The target was an Rrf2 family transcriptional regulator from Bacteroidia.

Target sequence: MKISTRTRYGLRAMIEIAGAKPDSGVFQKDIAASQSLSVKYLDHIIQALKTARLISNAKGKKSGYILTRKPSEITIFDIHRAFEPGICVVECISGNYHCDLSEGCQASGFWKQLNNLIYNYFNSITLDDLIHGRVTFEDESFSGEASRQKA

Starting nanobody, numbered sequentially: QVQLVESGGGLVQPGGSLRLSCAASGFSIDSYPMGWYRQAPGKQRELVARFVKNIPPLYADSVKGRFTISGDNAKNTVYLQMNSLKPEDTAVYYCNAQGRTGGYTGPLIHYWGQGTQVTVSS

This is the structural model for those sequences.
């Protein structure tokens, strides 16, 4: 699974919109400047976020963008699915894939568990968590060992 | 019907301990991110800890090392163990679930309990 550039930039745009004062919203030109993005590329991202109903214009067509909900009501999964159909780490668990080992595949349970873990994480983190700095990475080894082994 | 019922609040001296419980009904705690929030008078409600099965818990910086969130699937209950309590921990503590209608893809809905008071004073 690889997170698309559109999803990455969409998340950065959402963080910027969420951190701004809500009166007039954040204009696209200001997002483009602060994120070092072309206006044309950002236009595609903004349209996807509007189609997903994550953002809207504050007062009308000429106003900046605001969130449609509180940051605590928007998860990373909600932002991700504005650009992607969902969480799917491998094709063989998607339900549309034909696999010669379909009934006897010993690895499918592993892929399904990994897929659920990624979904659960994306669905657990809100935009509010990001703008308030609650998501930090302090352990250089996040392989699942370092934090639990310190006793 | 989704319901969250907190218990375990009370009055405790600084340095003391309390264990909050949140009994969930109408859904499995395995299915939704669960959390504890708190609200002191005149302040905004703030995240204290979040629990998701098989994912390391998230904690507010102010409670790291002192508070521990955990779940018991058999009792469908989430706990907050609060150690080394400080006067700054005084607040109403709310249990939270980040649910979704329509299963996997529905809109996000925050469910809240009624809250339990924690008071830390001498």
């Amino acid at each position: 699974m690889k997170i698309s550039t559109r999803t990455r930039y969409g998340l950065r745009a959402m963080i910027e919109i969420a951190g701004a004062k809500p009166d007039s919203g954040v204009f696209q030109k200001d997002i483009a400047a602060s994120q070092s993005l072309s206006v044309k590329y950002l236009d595609h991202i903004i349209q996807a976020l509007k189609t997903a109903r994550l953002i809207s214009n504050a007062k009308g067509k000429k106003s900046g963008y605001i969130l449609t909900r509180k940051p605590s009501e928007i998860t990373i999964f909600d932002i991700h699915r504005a650009f992607e159909p969902g969480i799917c780490v491998v094709e063989c668990i998607s339900g549309n894939y034909h696999c010669d080992l379909s009934e006897g595949c010993q690895a499918s349970g592993f892929w399904k568990q990994l897929n659920n873990l990624i979904y659960n994480y994306f669905n657990s983190i809100t935009l509010d968590d990001l703008i308030h700095g609650r998501v930090t990475f302090e352990d250089e080894s996040f392989s699942g060992e370092a934090s639990r082994q310190k006793a | 019907q989704v319901q969250l019922v907190e218990s375990g609040g009370g009055l405790v001296q600084p340095g003391g301990s309390l264990r909050l419980s949140c009994a969930a009904s109408g859904f499995s705690i395995d299915s939704y991110p669960m959390g504890w929030y708190r609200q002191a008078p005149g302040k905004q409600r703030e995240l204290v800890a979040r629990f998701v099965k098989n994912i390391p818990p998230l904690y507010a910086d102010s409670v790291k090392g002192r508070f521990t969130i955990s779940g018991d699937n058999a009792k469908n209950t989430v706990y907050l163990q609060m150690n080394s309590l400080k006067p700054e921990d005084t607040a109403v503590y709310y249990c939270n679930a980040q649910g979704r209608t329509g299963g996997y893809t529905g809109p996000l809905i925050h469910y809240w309990g009624q809250g339990t008071q924690v008071t830390v004073s001498s």

All structures and binding effects described here were computed rather than measured.

## Mutant 1: positions 50 and 104

Changing the binder's Arg50 to Tyr and Tyr104 to Gly caused a large decrease in predicted affinity. Arg50, in CDR2, had formed a salt bridge with target Asp129 and lain against Ser124, hydrogen bonding to its backbone. Tyr104, in CDR3, had only grazed target Phe77 and Tyr119. The mutant could not be placed reliably. Losing the charge pair was a plausible cause, though neither substitution was isolated.

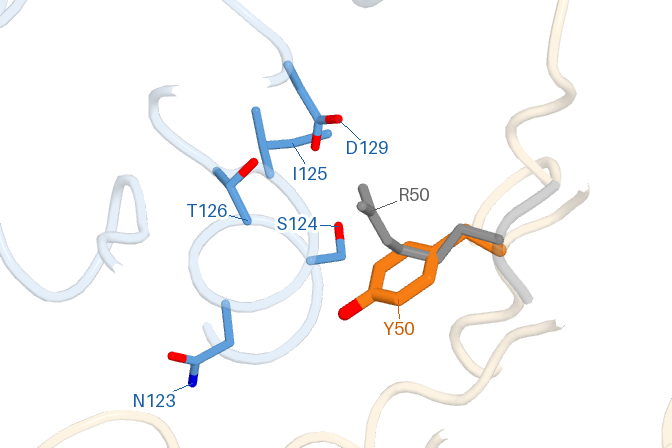
Arg50 to Tyr near target Ser124 and Asp129, with the old side chain gray, the new one orange and target residues blue. Here and below, any dashes link polar atoms that lie close in one sampled model; the description keeps to bonds found in a majority of the models.

## Mutant 2: position 108

With Leu108 to Arg, the nanobody ranked lower than the starting design. This CDR3 leucine had rested against target Glu73 and Thr75, and its replacement left the binding mode uncertain. Although arginine can pair with glutamate, the site seemed to prefer a nonpolar side chain.

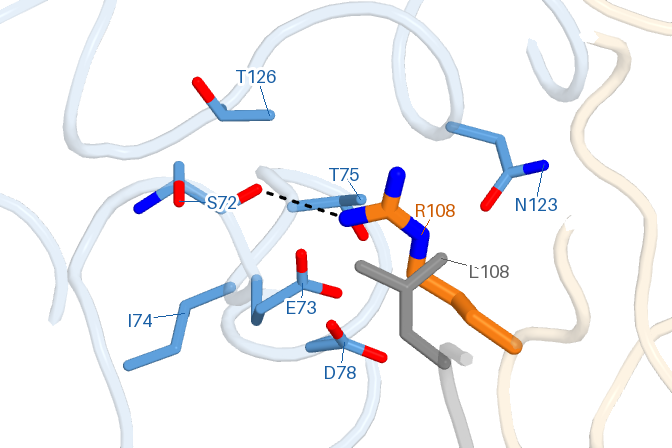
Leu108 to Arg beside target Glu73 and Thr75.

## Mutant 3: positions 33, 55 and 104

Together, Pro33 to Ala, Ile55 to Gly and Tyr104 to Gly were predicted to be harmless but brought no gain. Ala33, in CDR1, still touched target Ser124. Gly55, in CDR2, gave up the isoleucine's contacts with target Leu117, Asn120 and Tyr121, while the Gly104 backbone hydrogen bonded to Tyr119. Smaller gains and losses elsewhere may have balanced out. The tolerance of Gly104 here pointed toward Arg50 as the sensitive residue in mutant 1.

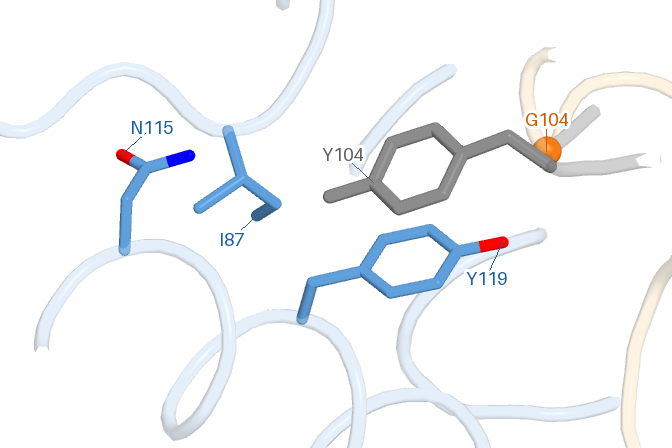
Tyr104 to Gly near target Asn115 and Tyr119.

## Mutant 4: positions 50, 55 and 104

A mutant carrying Arg50 to Tyr, Ile55 to Leu and Tyr104 to Phe was far inferior by the score. No dependable complex emerged. The latter two substitutions were chemically conservative, so suspicion again fell on Tyr50, which could not supply a positive charge opposite target Asp129.

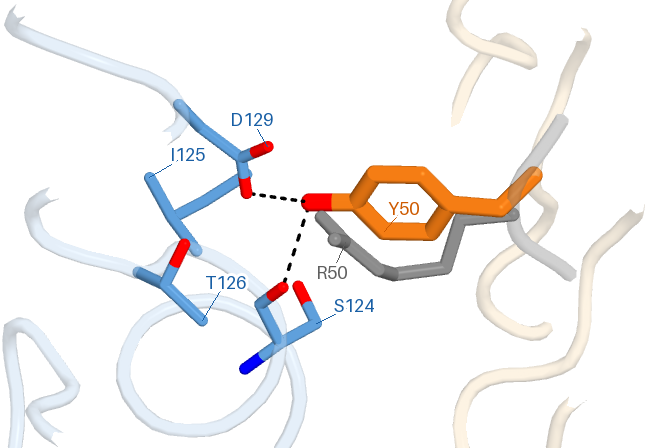
Arg50 to Tyr near target Ser124, Thr126 and Asp129.

## Mutant 5: positions 50, 100 and 106

The predicted effect of Arg50 to Leu, Arg100 to Thr and Gly106 to Gln was strongly negative. Arg100, in CDR3, had formed a salt bridge with target Asp78 and hydrogen bonds with Thr75 and Asn123, despite the like charge of Arg81 nearby. Gly106 had merely brushed that target arginine. Both aspartates thus lost their partners, which may explain why the mutant had no trustworthy placement.

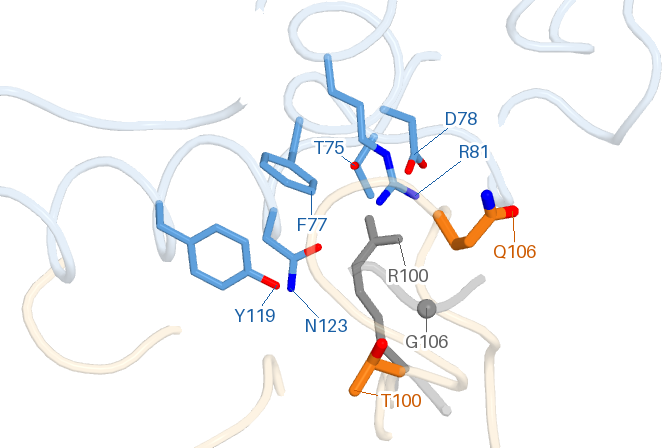
Arg100 to Thr and Gly106 to Gln, overlaid on the earlier design's pose near target Asp78, Arg81 and Asn123.

## Mutant 6: positions 57 and 104

Predicted affinity increased with Pro57 to Thr and Tyr104 to Pro, and this mutant became the running best. Position 57, in CDR2, had no lasting target contact before or after, and Pro104 skimmed target Phe77 and Tyr119 as tyrosine had. However, the neighboring Thr105 now settled against target Phe77 and Arg81, and binder Arg100 no longer lay close to Arg81. Binder Arg50 lost its packing with Ser124, and Gln98 its hydrogen bond to Asn123. Proline restricts the backbone and may have shaped CDR3 favorably, but Thr57 could also have contributed.

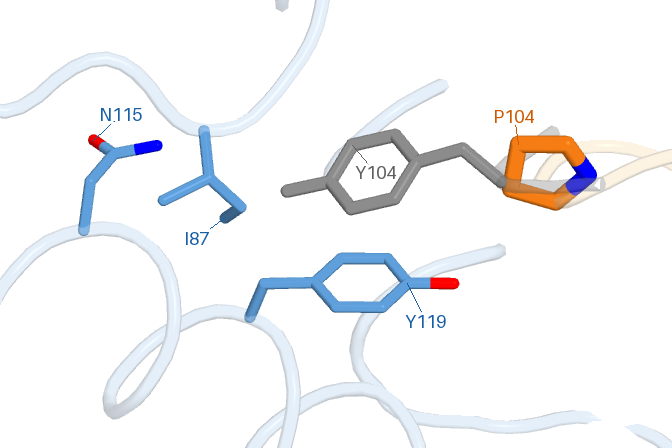
Tyr104 to Pro near target Asn115 and Tyr119.

## Mutant 7: position 104

Pro104 to Met ranked about level with the running best, so proline stayed. Methionine lay against target Tyr119 and made a backbone hydrogen bond to it. The closer contact brought no net benefit, perhaps because it came at the cost of proline's rigidity.

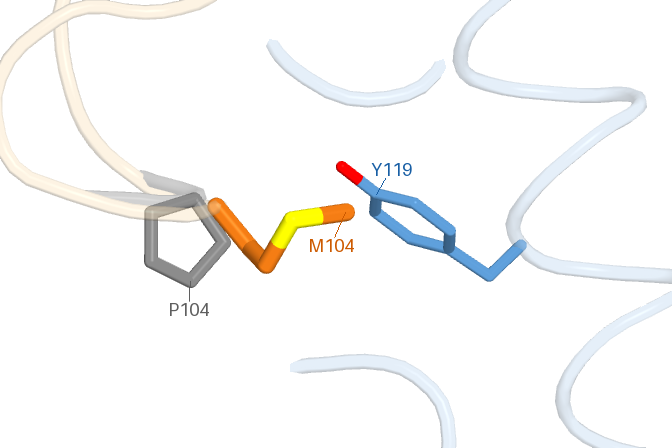
Pro104 to Met beside target Tyr119.

## Mutant 8: positions 55 and 105

Combining Ile55 to Arg with Thr105 to Ala was predicted to be very harmful. Ile55 had covered target Leu117 and Tyr121, and Thr105 had fitted against Phe77 and Arg81. The mutant's position on the target was unresolved. A charge on a hydrophobic patch, a shortened side chain at 105, or both could have been responsible.

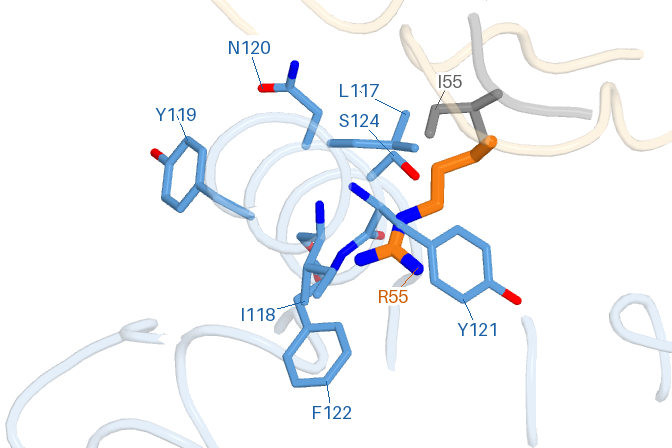
Ile55 to Arg, overlaid on the earlier design's pose near target Leu117 and Tyr121.

## Mutant 9: positions 55, 58 and 108

The substitutions Ile55 to Met, Leu58 to Pro and Leu108 to Val gave a mutant that ranked lower. Met55 preserved the contacts with target Leu117 and Tyr121. Pro58, in CDR2, lost the leucine's contact with target Ile125 and only grazed Arg134, while Val108 reached Glu73 but no longer Thr75. Reduced packing by these shorter side chains was a likely explanation.

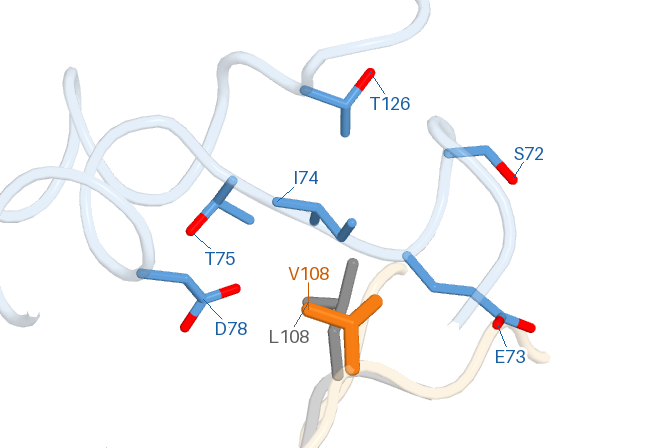
Leu108 to Val beside target Glu73 and Thr75.

## Mutant 10: position 50

On its own, Arg50 to Asn sharply decreased predicted affinity. No convincing complex was modelled. Asparagine can donate hydrogen bonds, but it lacks the reach and charge with which arginine engaged target Asp129 and the Ser124 backbone. This isolated substitution supported the reading of the earlier tyrosine and leucine mutants: the site appeared to need a long, positive side chain.

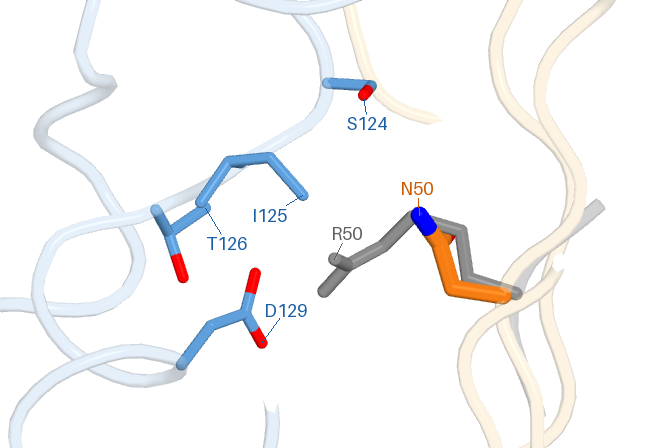
Arg50 to Asn, overlaid on the earlier design's pose near target Ser124 and Asp129.

## Mutant 11: position 98

Gln98 to Met was superior by the score and was carried forward. In the running best, this CDR3 glutamine had hydrogen bonded to the backbone of target Ser124. Methionine instead nestled against Ser124 and Thr126. An exposed hydrogen bond competes with water, so nonpolar packing of similar reach may have been worth more.

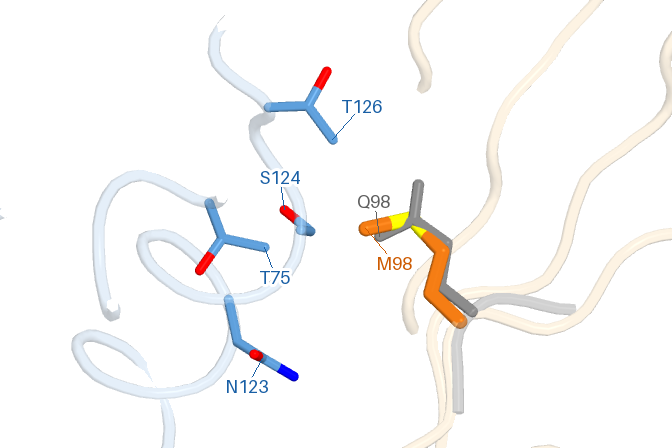
Gln98 to Met beside target Ser124 and Thr126.

## Mutant 12: positions 52, 100 and 105

After Val52 to Tyr, Arg100 to Gly and Thr105 to Pro, the design ranked far lower. Tyr52, in CDR2, added target Asn120 to the valine's contact with Ser124. Gly100, however, abandoned the interactions with target Thr75, Asp78 and Asn123, and Pro105 left Phe77 and scarcely reached Arg81. The nanobody also shifted on the target. Losing the Arg100 network probably mattered, though its share could not be separated.

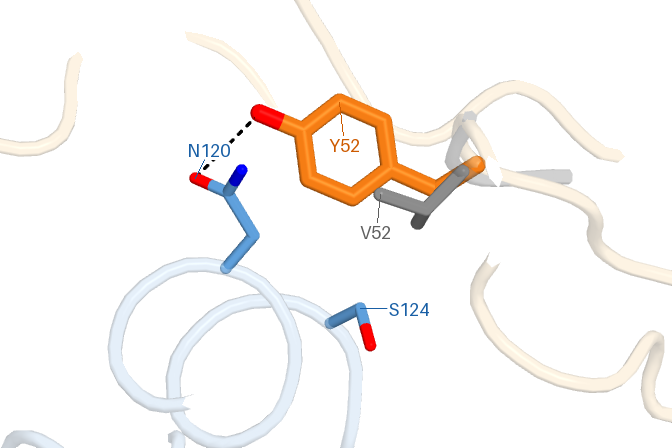
Val52 to Tyr beside target Asn120 and Ser124.

## Mutant 13: positions 32, 52 and 58

The predicted effect of Tyr32 to Ile, Val52 to Leu and Leu58 to Ile was positive, making this the running best. Position 32, in CDR1, made no steady contact either way. Leu52 met target Asn120 instead of Ser124, and Ile58 extended its position's contacts from target Ile125 to Asp129 and Arg134. Binder Pro56 and Pro104 gained packing with Tyr121 and Tyr119, respectively, while Ile55 lost Leu117 and Met98 lost Ser124. The gain may have reflected a better overall fit, with no substitution individually credited.

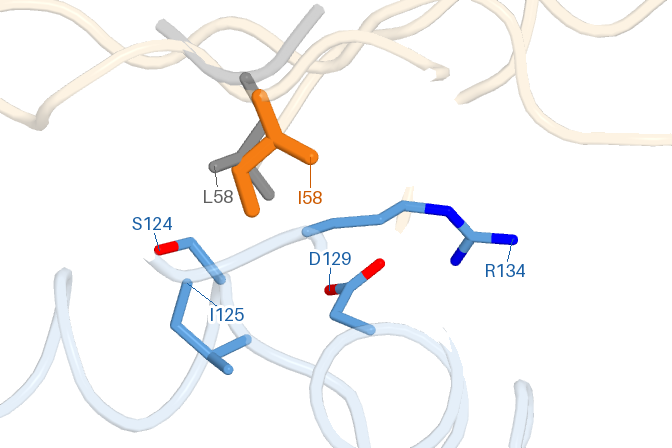
Leu58 to Ile among target Ile125, Asp129 and Arg134.

## Mutant 14: positions 31 and 109

Ser31 to Asp with Ile109 to Val left predicted affinity essentially unchanged, and neither was kept. Asp31, in CDR1, gained only a glancing contact with target Asn120, and position 109, in CDR3, stayed off the interface. Binder Pro56 lost its contact with target Tyr121 without evident cost.

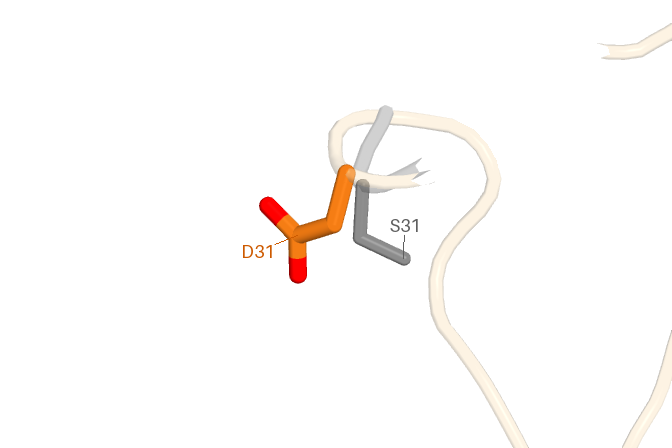
Ser31 to Asp, with no target residue close enough to be drawn.

## Mutant 15: position 109

Tested alone, Ile109 to Val had a neutral predicted effect and was not retained. Neither side chain engaged the target steadily, so removing a methyl group presumably mattered little.

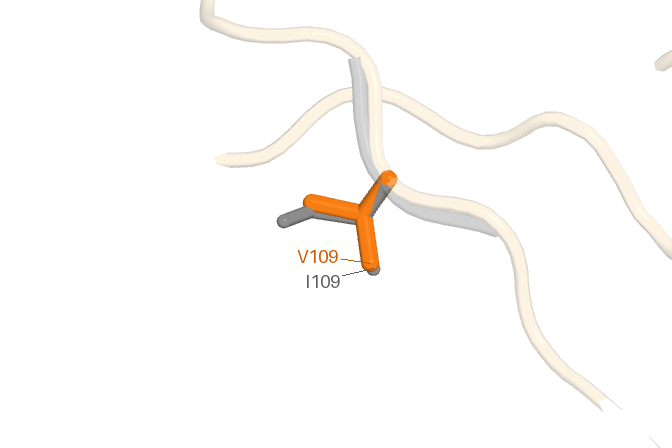
Ile109 to Val, with no target residue near enough to show.

## Mutant 16: positions 52, 104 and 110

Leu52 to Phe, Pro104 to Gly and His110 to Arg together proved far inferior by the score. Phe52 touched target Ser124 as well as Asn120. Gly104 lost the packing with target Tyr119 but made backbone hydrogen bonds to it and Arg81. Arg110, in CDR3, traded the histidine's hydrogen bond to the target Ser72 backbone for a salt bridge with Glu73, close to the like-charged Arg69. The nanobody shifted, separating its Met98 from target Thr126 and its Arg100 from Thr75. The new contacts apparently did not repay this disruption.

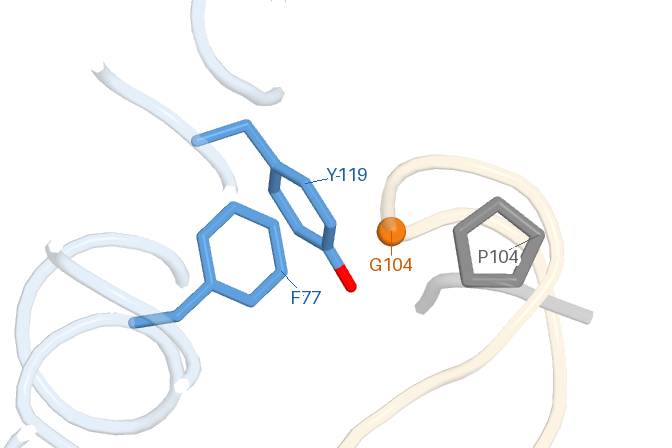
Pro104 to Gly near target Phe77 and Tyr119.

## What the predictions favored

Mutant 13 was the best overall, ranking far above the start, with a moderately confident predicted interface. It carried Tyr32 to Ile, Val52 to Leu, Pro57 to Thr, Leu58 to Ile, Gln98 to Met and Tyr104 to Pro.

Final sequence: QVQLVESGGGLVQPGGSLRLSCAASGFSIDSIPMGWYRQAPGKQRELVARFLKNIPTIYADSVKGRFTISGDNAKNTVYLQMNSLKPEDTAVYYCNAMGRTGGPTGPLIHYWGQGTQVTVSS

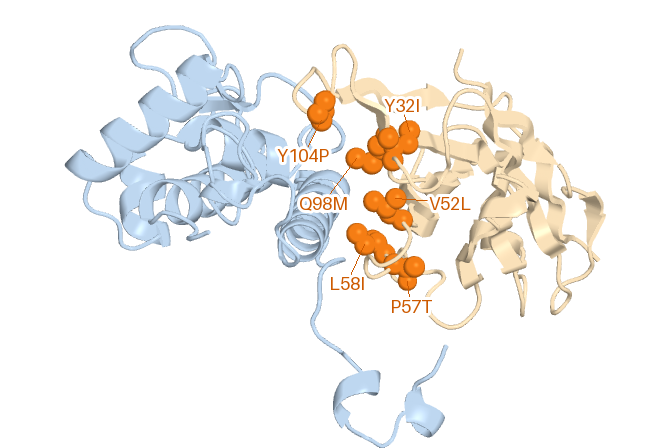
The final complex, with the target pale blue, the binder pale orange and side chains that differ from the start as orange spheres.

The predictions favored binder arginines at 50 and 100, paired with target Asp129 and Asp78, with the firmer evidence for Arg50. Around them, they favored medium-sized nonpolar residues: Leu52 and Ile55 by target Asn120 and Tyr121, Ile58 by Ile125, Met98 by Thr126, and Leu108 across Glu73 and Thr75. Binder Thr105 against target Phe77 and Arg81, and His110 at the Ser72 backbone, completed the main contacts. Proline or methionine served at 104, and isoleucine or valine at 109.

The clearest changes to avoid were replacing Arg50 and putting arginine at 108. Arginine at 55 or 110, aromatics at 52, proline at 58, valine at 108 and replacements for Arg100 or Thr105 appeared only in combinations that ranked lower, and so warranted more tentative caution.